Biochemist: A phenylalanine in a loop marks this site on a phosphoesterase from Anaerococcus, and the binder is a 67-residue minibinder.

The target sequence is: MKILITSDTHGSYGQISDLILSHGDFDLMLHAGDGVEDCKYIKYETGIDYYVVKGNNDFLSNEPYNKIIEIGNHKILLTHGHKEHVDSSLNELIEKAKTNSCDIAIFGHIHRYMEIKSSGLLILNPGSPFLPRDGVGSAMIMTINEDINIEKVLLD

The starting binder is: QPPRGFPPLTPAEIERQARIEARQQVRRGDDFPLPRDMQRVLADPDFAAAFARAYEQAKAEEERRRR

Folding the sequences together gives this model.
């Protein structure tokens, strides 16, 4: 199963649609918030199915702040991270993932790409196509077969 | 425009992002709907000015590509 992970598009969704169309083999998009409306435009352009959560800039959205997604034998916490105060520490994010028996936590908010393994938890941030704070726009490809494979995609 | 409380945007960040958005708009055409978040970004005068410059550049690039 091939999954595109993105976040914090803030109305800048075109590079994500282009990526989806150029690959043509994505099964699912996970969007970690601050782009709920963007997911509708991406779906219209590409047909991709998606899950999205409400970020701190998704004022009009009725999406929940976090979702638990089960794919194969994996349990994924999807959250924007603003409620977990990820700009200060990952502790609340890690606690929420463990409380929900998740082995993967996906978050956004800080506009920085991250890939961290901690105490059996895989902690992922895809970065952002919009105003990346680490200097380069990015997204993330997660492939789930017998193993999890993570690939960083640079957006140009 | 981004929320207040974030570090100020540099001119280079604004120019980079404006160029990306302008190229997307040119490829999709004048009837391309802008998401509400992008309408908010383009309401910032510095971003709007950078976008206008980048849009003219992107149009010229697209016309050269066709010929």
């Amino acid at each position: 199963m091939k999954i595109l992970i993105t976040s914090d598009t803030h109305g800048s969704y075109g590079q994500i649609s282009d990526l989806i169309l150029s690959h043509g083999d994505f099964d699912l998009m996970l969007h970690a918030g601050d782009g709920v409306e963007d997911c509708k435009y991406i779906k219209y352009e590409t047909g991709i199915d998606y899950y999205v959560v409400k970020g701190n800039n998704d004022f009009l959205s009725n999406e929940p702040y976090n979702k638990i997604i089960e794919i194969g034998n994996h349990k994924i916490l999807l959250t924007h991270g603003h409620k977990e105060h990820v700009d200060s520490s990952l502790n609340e994010l890690i606690e929420k993932a463990k409380t929900n028996s998740c082995d993967i936590a996906i978050f956004g908010h800080i506009h920085r790409y991250m890939e961290i393994k901690s105490s059996g938890l895989l902690i992922l941030n895809p970065g952002s196509p919009f105003l990346p704070r680490d200097g380069v726009g990015s997204a993330m490809i997660m492939t789930i077969n017998e193993d999890i494979n993570i690939e960083k995609v640079l957006l140009d | 425009q981004p929320p207040r409380g974030f570090p100020p945007l540099t001119p280079a960040e604004i120019e980079r992002q404006a160029r990306i958005e302008a190229r997307q708009q040119v490829r999709r055409g004048d009837d391309f709907p802008l998401p509400r978040d992008m309408q908010r970004v383009l309401a910032d005068p510095d971003f709007a000015a950078a976008f206008a410059r980048a849009y003219e550049q992107a149009k010229a690039e697209e016309e050269r590509r066709r010929r």

How do they meet?

Structural biologist: Every structure here is a computed model of the complex, and every binding outcome is a prediction, not a measurement. That phenylalanine is the target's Phe130. The binder's first helix runs from there, past target Ser12, to a target helix bearing Tyr13, Gly14 and Asp18. A binder loop then crosses target Tyr41, and the second helix returns toward Phe130.

Biochemist: What does Pro2Leu do to the starting binder?

Structural biologist: It ranks better and becomes the current lead. Neither residue keeps a contact with the target from this spot in the N-terminal loop. Elsewhere, binder Gln17 gains a hydrogen bond to the backbone of target Pro129, and binder Met38 settles against target Phe130, so the benefit may be indirect.

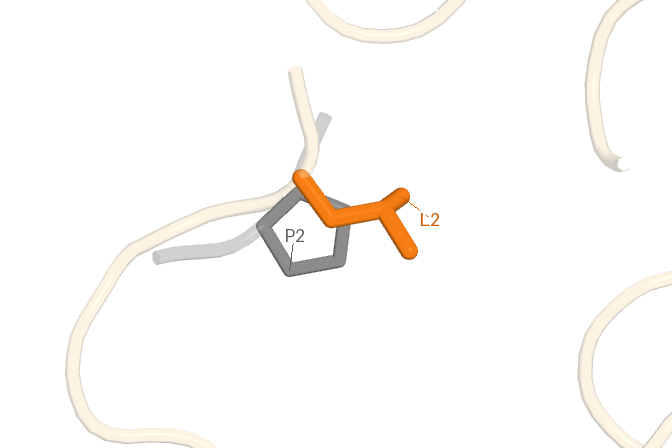
Pro2Leu, with the old side chain gray and the new one orange; target residues, blue in these close-ups, are too distant to appear here. Only one of the repeated predictions is pictured each time, with dashes for its possible hydrogen bonds; only those that persist from model to model count as bonds in the text.

Biochemist: And Arg28Tyr, in the first helix?

Structural biologist: That variant is predicted to bind far more weakly than the current lead. The arginine forms salt bridges with target Asp18 and Glu45 and a hydrogen bond to the Gly14 backbone. Tyrosine lies across the same patch and hydrogen bonds to Asp18, but it is neutral. These acidic residues probably favor a positive partner.

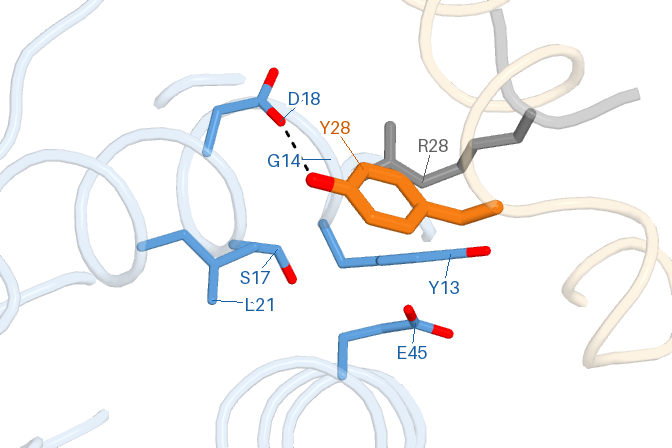
Arg28Tyr among target Tyr13, Gly14, Ser17, Asp18 and Glu45.

Biochemist: What about reversing a charge in that helix, with Glu21Lys?

Structural biologist: It ranks far worse. The glutamate hydrogen bonds to target Ser12, and lysine cannot accept a bond from that hydroxyl, which may be the trouble. The variant cannot be placed reliably on the target, so its new contacts are unknown.

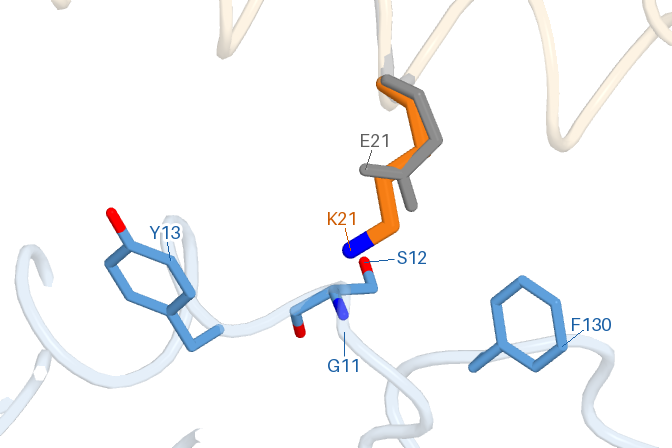
Glu21Lys laid onto the earlier design's pose, near target Gly11, Ser12, Tyr13 and Phe130.

Biochemist: How does Met38Leu fare, in the second helix?

Structural biologist: The modelled interaction gets much weaker. Methionine rests against target Gly11, Ser12 and Phe130, whereas leucine reaches only Gly11. Binder Pro33 and Pro35 also leave target Tyr41. A shorter, branched side chain seems unable to follow this surface as flexible methionine does.

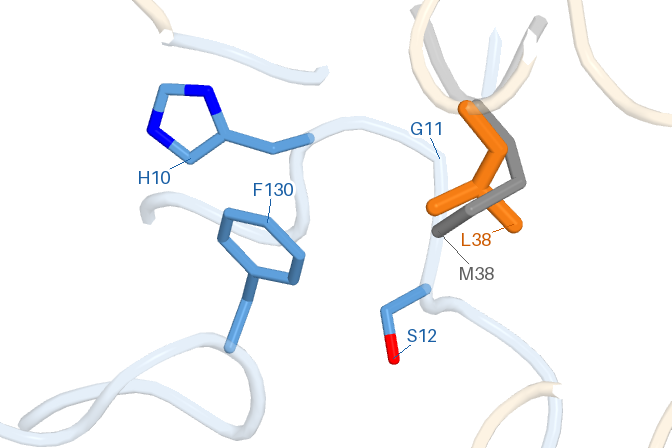
Met38Leu beside target His10, Gly11, Ser12 and Phe130.

Biochemist: Back in the first helix, what happens with Gln24His?

Structural biologist: It comes out behind in the prediction. Glutamine lies over target Gly14 and hydrogen bonds to Asp18. Histidine touches target Tyr13 and Gly14 but drops that bond, perhaps because its rigid ring cannot put a donor where the amide does.

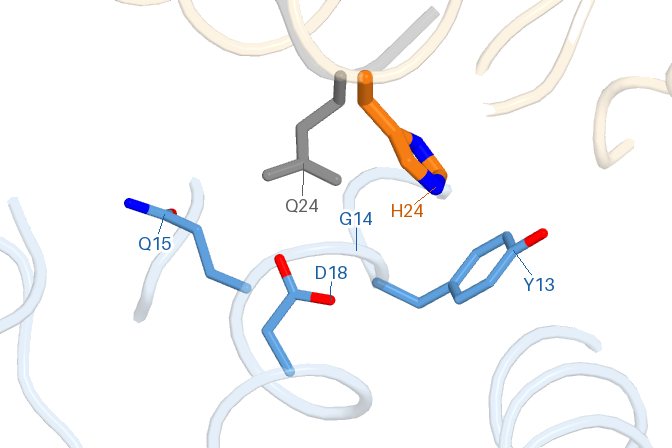
Gln24His with target Tyr13, Gly14, Gln15 and Asp18.

Biochemist: And Met38Thr?

Structural biologist: This is expected to be a much weaker binder. No dependable arrangement of the complex emerges, so I cannot describe the threonine's contacts. Like leucine, it is branched and shorter than methionine, which suggests that spanning target Gly11 and Ser12 takes a long, slender side chain.

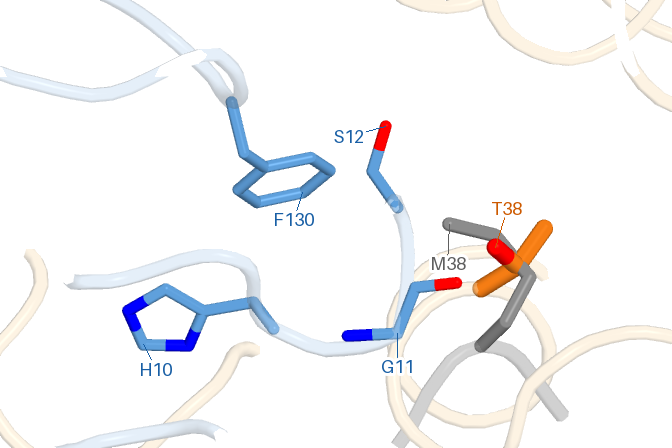
Met38Thr superimposed on the earlier design's pose, with target His10, Gly11, Ser12 and Phe130.

Biochemist: What does Pro35Gln do in the loop between those helices?

Structural biologist: It falls far behind in the prediction. Glutamine keeps proline's contacts with target Gly11, Tyr13 and Tyr41, and even adds a hydrogen bond to target Asp38. However, the backbone of binder Arg36 loses its bond to target Glu37. Proline's ring probably holds the loop in a shape that suits the site.

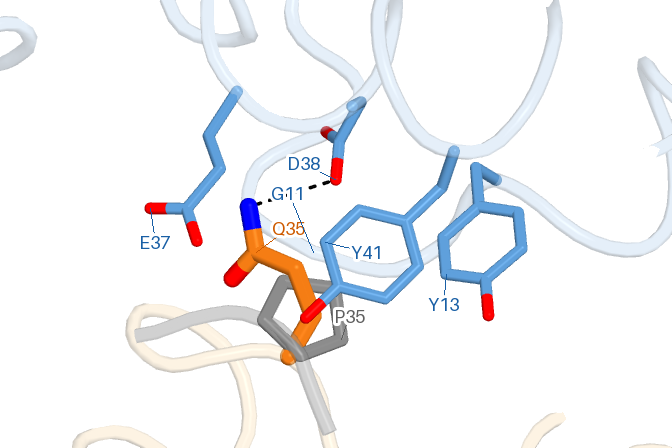
Pro35Gln amid target Gly11, Tyr13, Glu37, Asp38 and Tyr41.

Biochemist: How about Leu42Met, in the second helix?

Structural biologist: It is predicted to bind more tightly, so it joins Pro2Leu in the current lead. Neither side chain has a lasting target contact. Binder Pro3 now meets target Leu131, while binder Pro33 and Met38 lose touch with target Tyr41 and Phe130, respectively. These mixed shifts do not explain the gain.

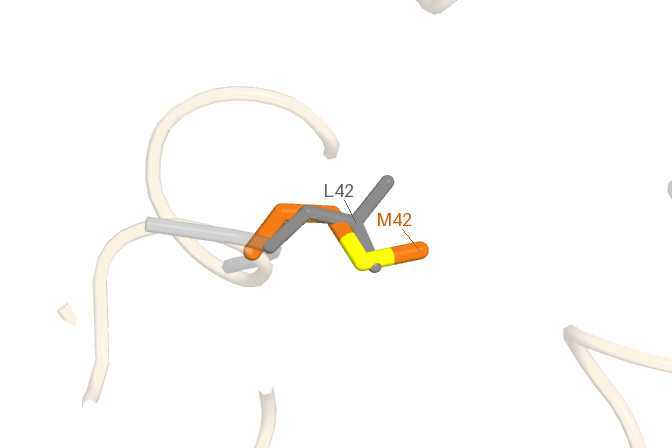
Leu42Met, with no target residue near enough to draw.

Biochemist: And Pro8Arg, in the N-terminal loop?

Structural biologist: That ranks worse than the current lead. Proline only grazes target Arg133, and arginine finds no stable partner. The neighboring binder residues Pro7 and Leu9 also let go of Arg133. A looser loop or repulsion between the arginines could be responsible.

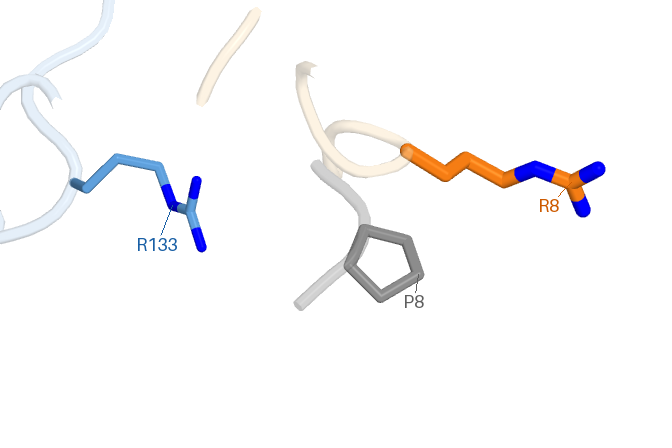
Pro8Arg next to target Arg133.

Biochemist: Val41Ile adds one carbon in the second helix. What follows?

Structural biologist: The modelled interaction gets weaker. Both residues lean on target Phe130, so the local contact offers no explanation. Binder Gln17 loses its bond to the target Pro129 backbone and the N-terminal loop rearranges, hinting that the extra bulk shifts the fit.

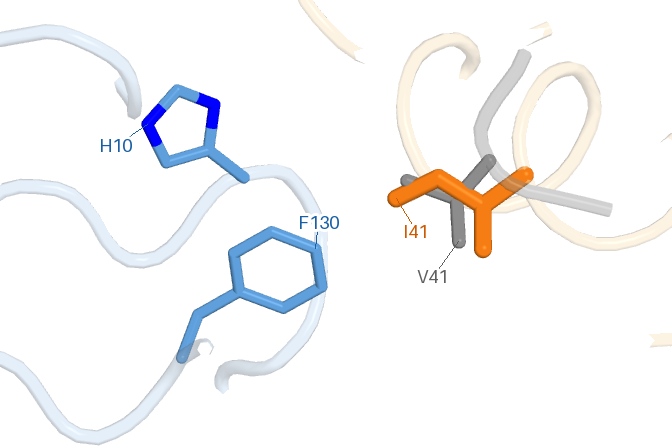
Val41Ile alongside target His10 and Phe130.

Biochemist: What about Arg36Leu, at the start of that helix?

Structural biologist: It is predicted to bind more weakly. The backbone hydrogen bond to target Glu37 survives, and leucine adds packing against that residue. But binder Asp37 now sits close to the like charge of target Glu37. The arginine may help offset this cluster of negative charge.

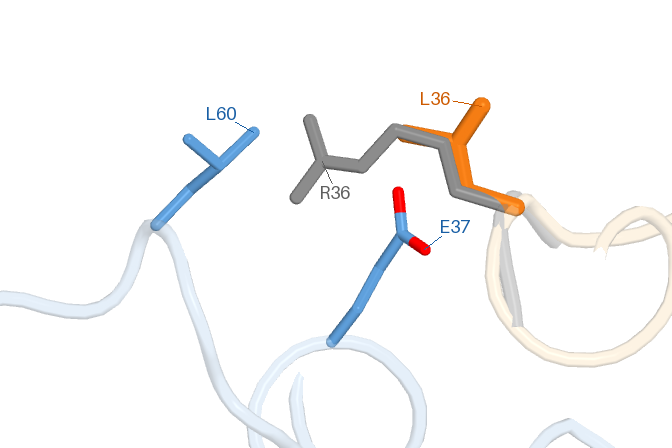
Arg36Leu with target Glu37 and Leu60.

Biochemist: What is the outcome for Arg28Asp?

Structural biologist: It ranks far worse. In the current lead, the arginine touches target Tyr13 and forms a salt bridge with Glu45, while aspartate holds on to nothing. Together with the tyrosine variant, this suggests that the position needs a positive charge on a long side chain.

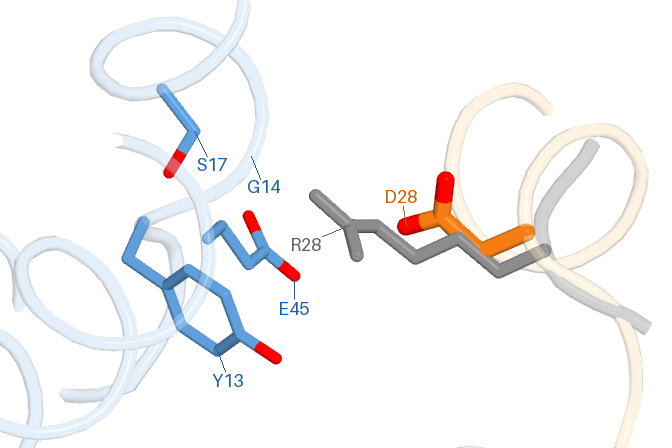
Arg28Asp with target Tyr13, Gly14, Ser17 and Glu45.

Biochemist: And Leu34Ala, in the connecting loop?

Structural biologist: The prediction puts it behind. Either residue merely brushes target Tyr41, so direct contact does not account for it. Farther away, binder Pro7 and Leu9 lose target Arg133. Leucine might support the binder's own shape, though that is a guess.

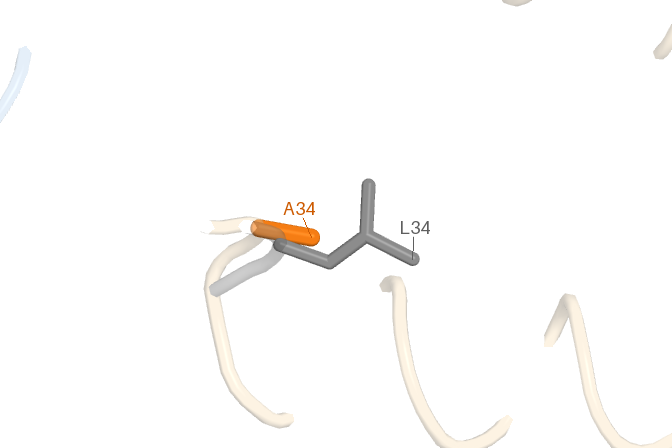
Leu34Ala, with no target residue close enough to show.

Biochemist: In the same loop, what does Phe32Tyr do?

Structural biologist: It is expected to be a weaker binder. Both rings sit against target Tyr13, and the added hydroxyl gains no hydrogen bond to the target. The binder's N-terminal loop trades some contacts for others, but no clear cause stands out.

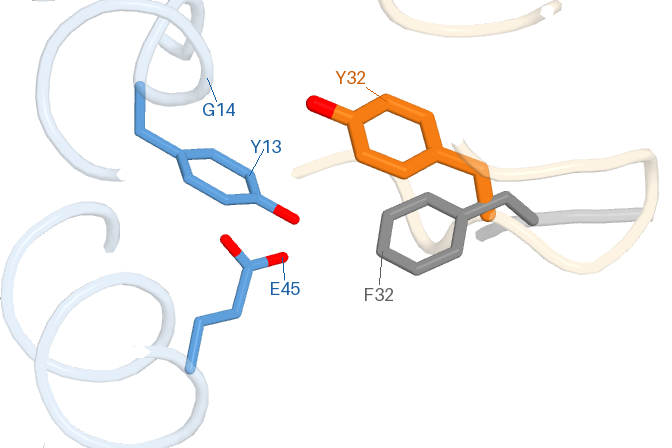
Phe32Tyr near target Tyr13, Gly14 and Glu45.

Biochemist: How does Gln17Tyr fare, in the first helix?

Structural biologist: The modelled interaction gets far weaker. Glutamine hydrogen bonds to the backbone of target Pro129 and Leu131 while nestling against Phe130 and Leu131. Tyrosine keeps the packing and loses the bonds. A compact amide, able to donate and accept, apparently matches this backbone as a bulky ring cannot.

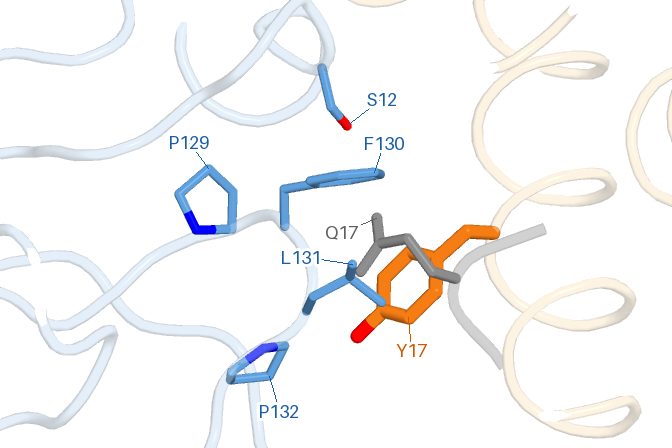
Gln17Tyr beside target Pro129, Phe130, Leu131 and Pro132.

Biochemist: And next door, Arg16Asp?

Structural biologist: That mutation is predicted to make binding much weaker. Arginine makes a salt bridge with Asp156 at the target's C-terminus. Aspartate keeps no target contact, and probably turns an attraction into a repulsion.

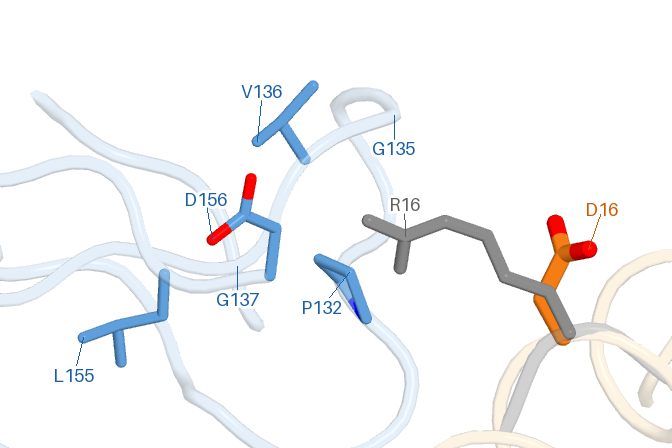
Arg16Asp with target Pro132, Val136, Leu155 and Asp156.

Biochemist: What happens with Arg40Ala, in the second helix?

Structural biologist: It ranks worse. Arginine lies against target Phe59, which alanine does not reach, and binder Pro7 and Leu9 come away from target Arg133. Arginine's long chain and flat, charged tip suit an aromatic ring, so losing that contact plausibly contributes.

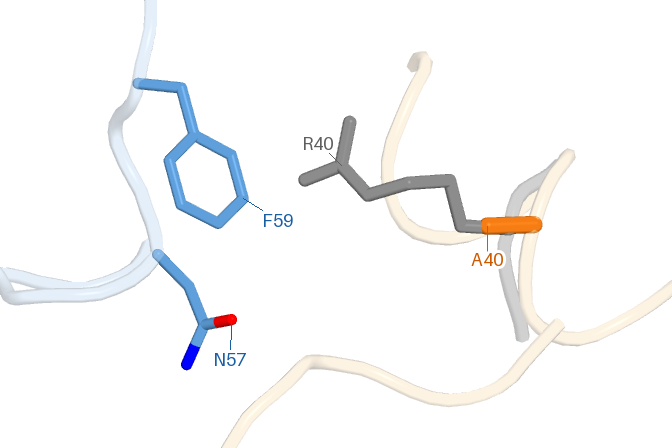
Arg40Ala near target Asn57 and Phe59.

Biochemist: What about Gln25Arg, in the first helix?

Structural biologist: It comes out ahead in the prediction and is kept in the current lead. Neither residue engages the target consistently, though binder Ile20 now meets target Gln15 and binder Pro33 regains target Tyr41. Extra positive charge may suit the acidic site, but no direct contact establishes that.

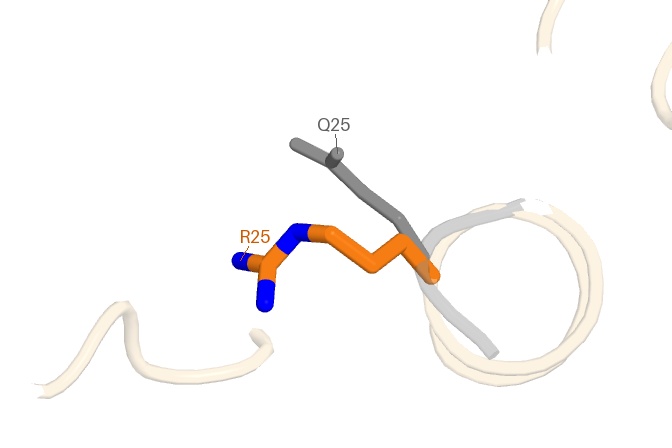
Gln25Arg, with no target residue within drawing range.

Biochemist: Which design is best overall?

Structural biologist: The one carrying Pro2Leu, Gln25Arg and Leu42Met. It ranks far better than the start, and its interface is predicted with confidence.

Its sequence is: QLPRGFPPLTPAEIERQARIEARQRVRRGDDFPLPRDMQRVMADPDFAAAFARAYEQAKAEEERRRR

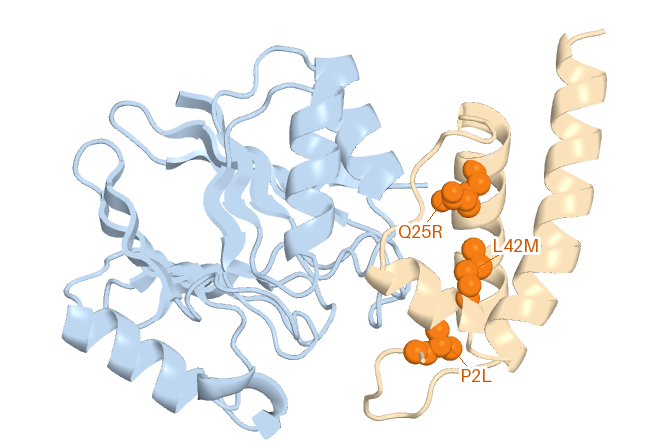
The final complex, with the target pale blue, the binder pale orange and the side chains from Pro2Leu, Gln25Arg and Leu42Met as orange spheres.

Biochemist: So what does this target want from a binder?

Structural biologist: The predictions favor keeping the interface residues and varying those around them, since all the gains come at positions without a steady target contact. On the first helix, they favor hydrogen bonders: Gln17 for the target's Pro129 and Leu131 backbone, Glu21 for its Ser12, and Gln24 for its Asp18. They also favor long, positive side chains facing acids, with binder Arg28 toward target Asp18 and Glu45. Binder Arg16 is preferred over aspartate too, although its bridge to target Asp156 is not a steady feature of the final model.

In the connecting loop, they favor Phe32 against target Tyr13 and rigid Pro35 against target Gly11, Tyr13 and Tyr41. On the second helix, they favor Arg36 by target Glu37, unbranched Met38 over target Gly11 and Ser12, Arg40 on target Phe59, and compact Val41 on target Phe130.

The largest predicted penalties come from reversing the charge at binder positions 16, 21 or 28, putting tyrosine at 17 or 28, shortening and branching Met38, or exchanging Pro35 for glutamine. Even the peripheral binder residues Pro8 and Leu34 are preferred over the replacements tried, so a position with little target contact is not automatically free to change.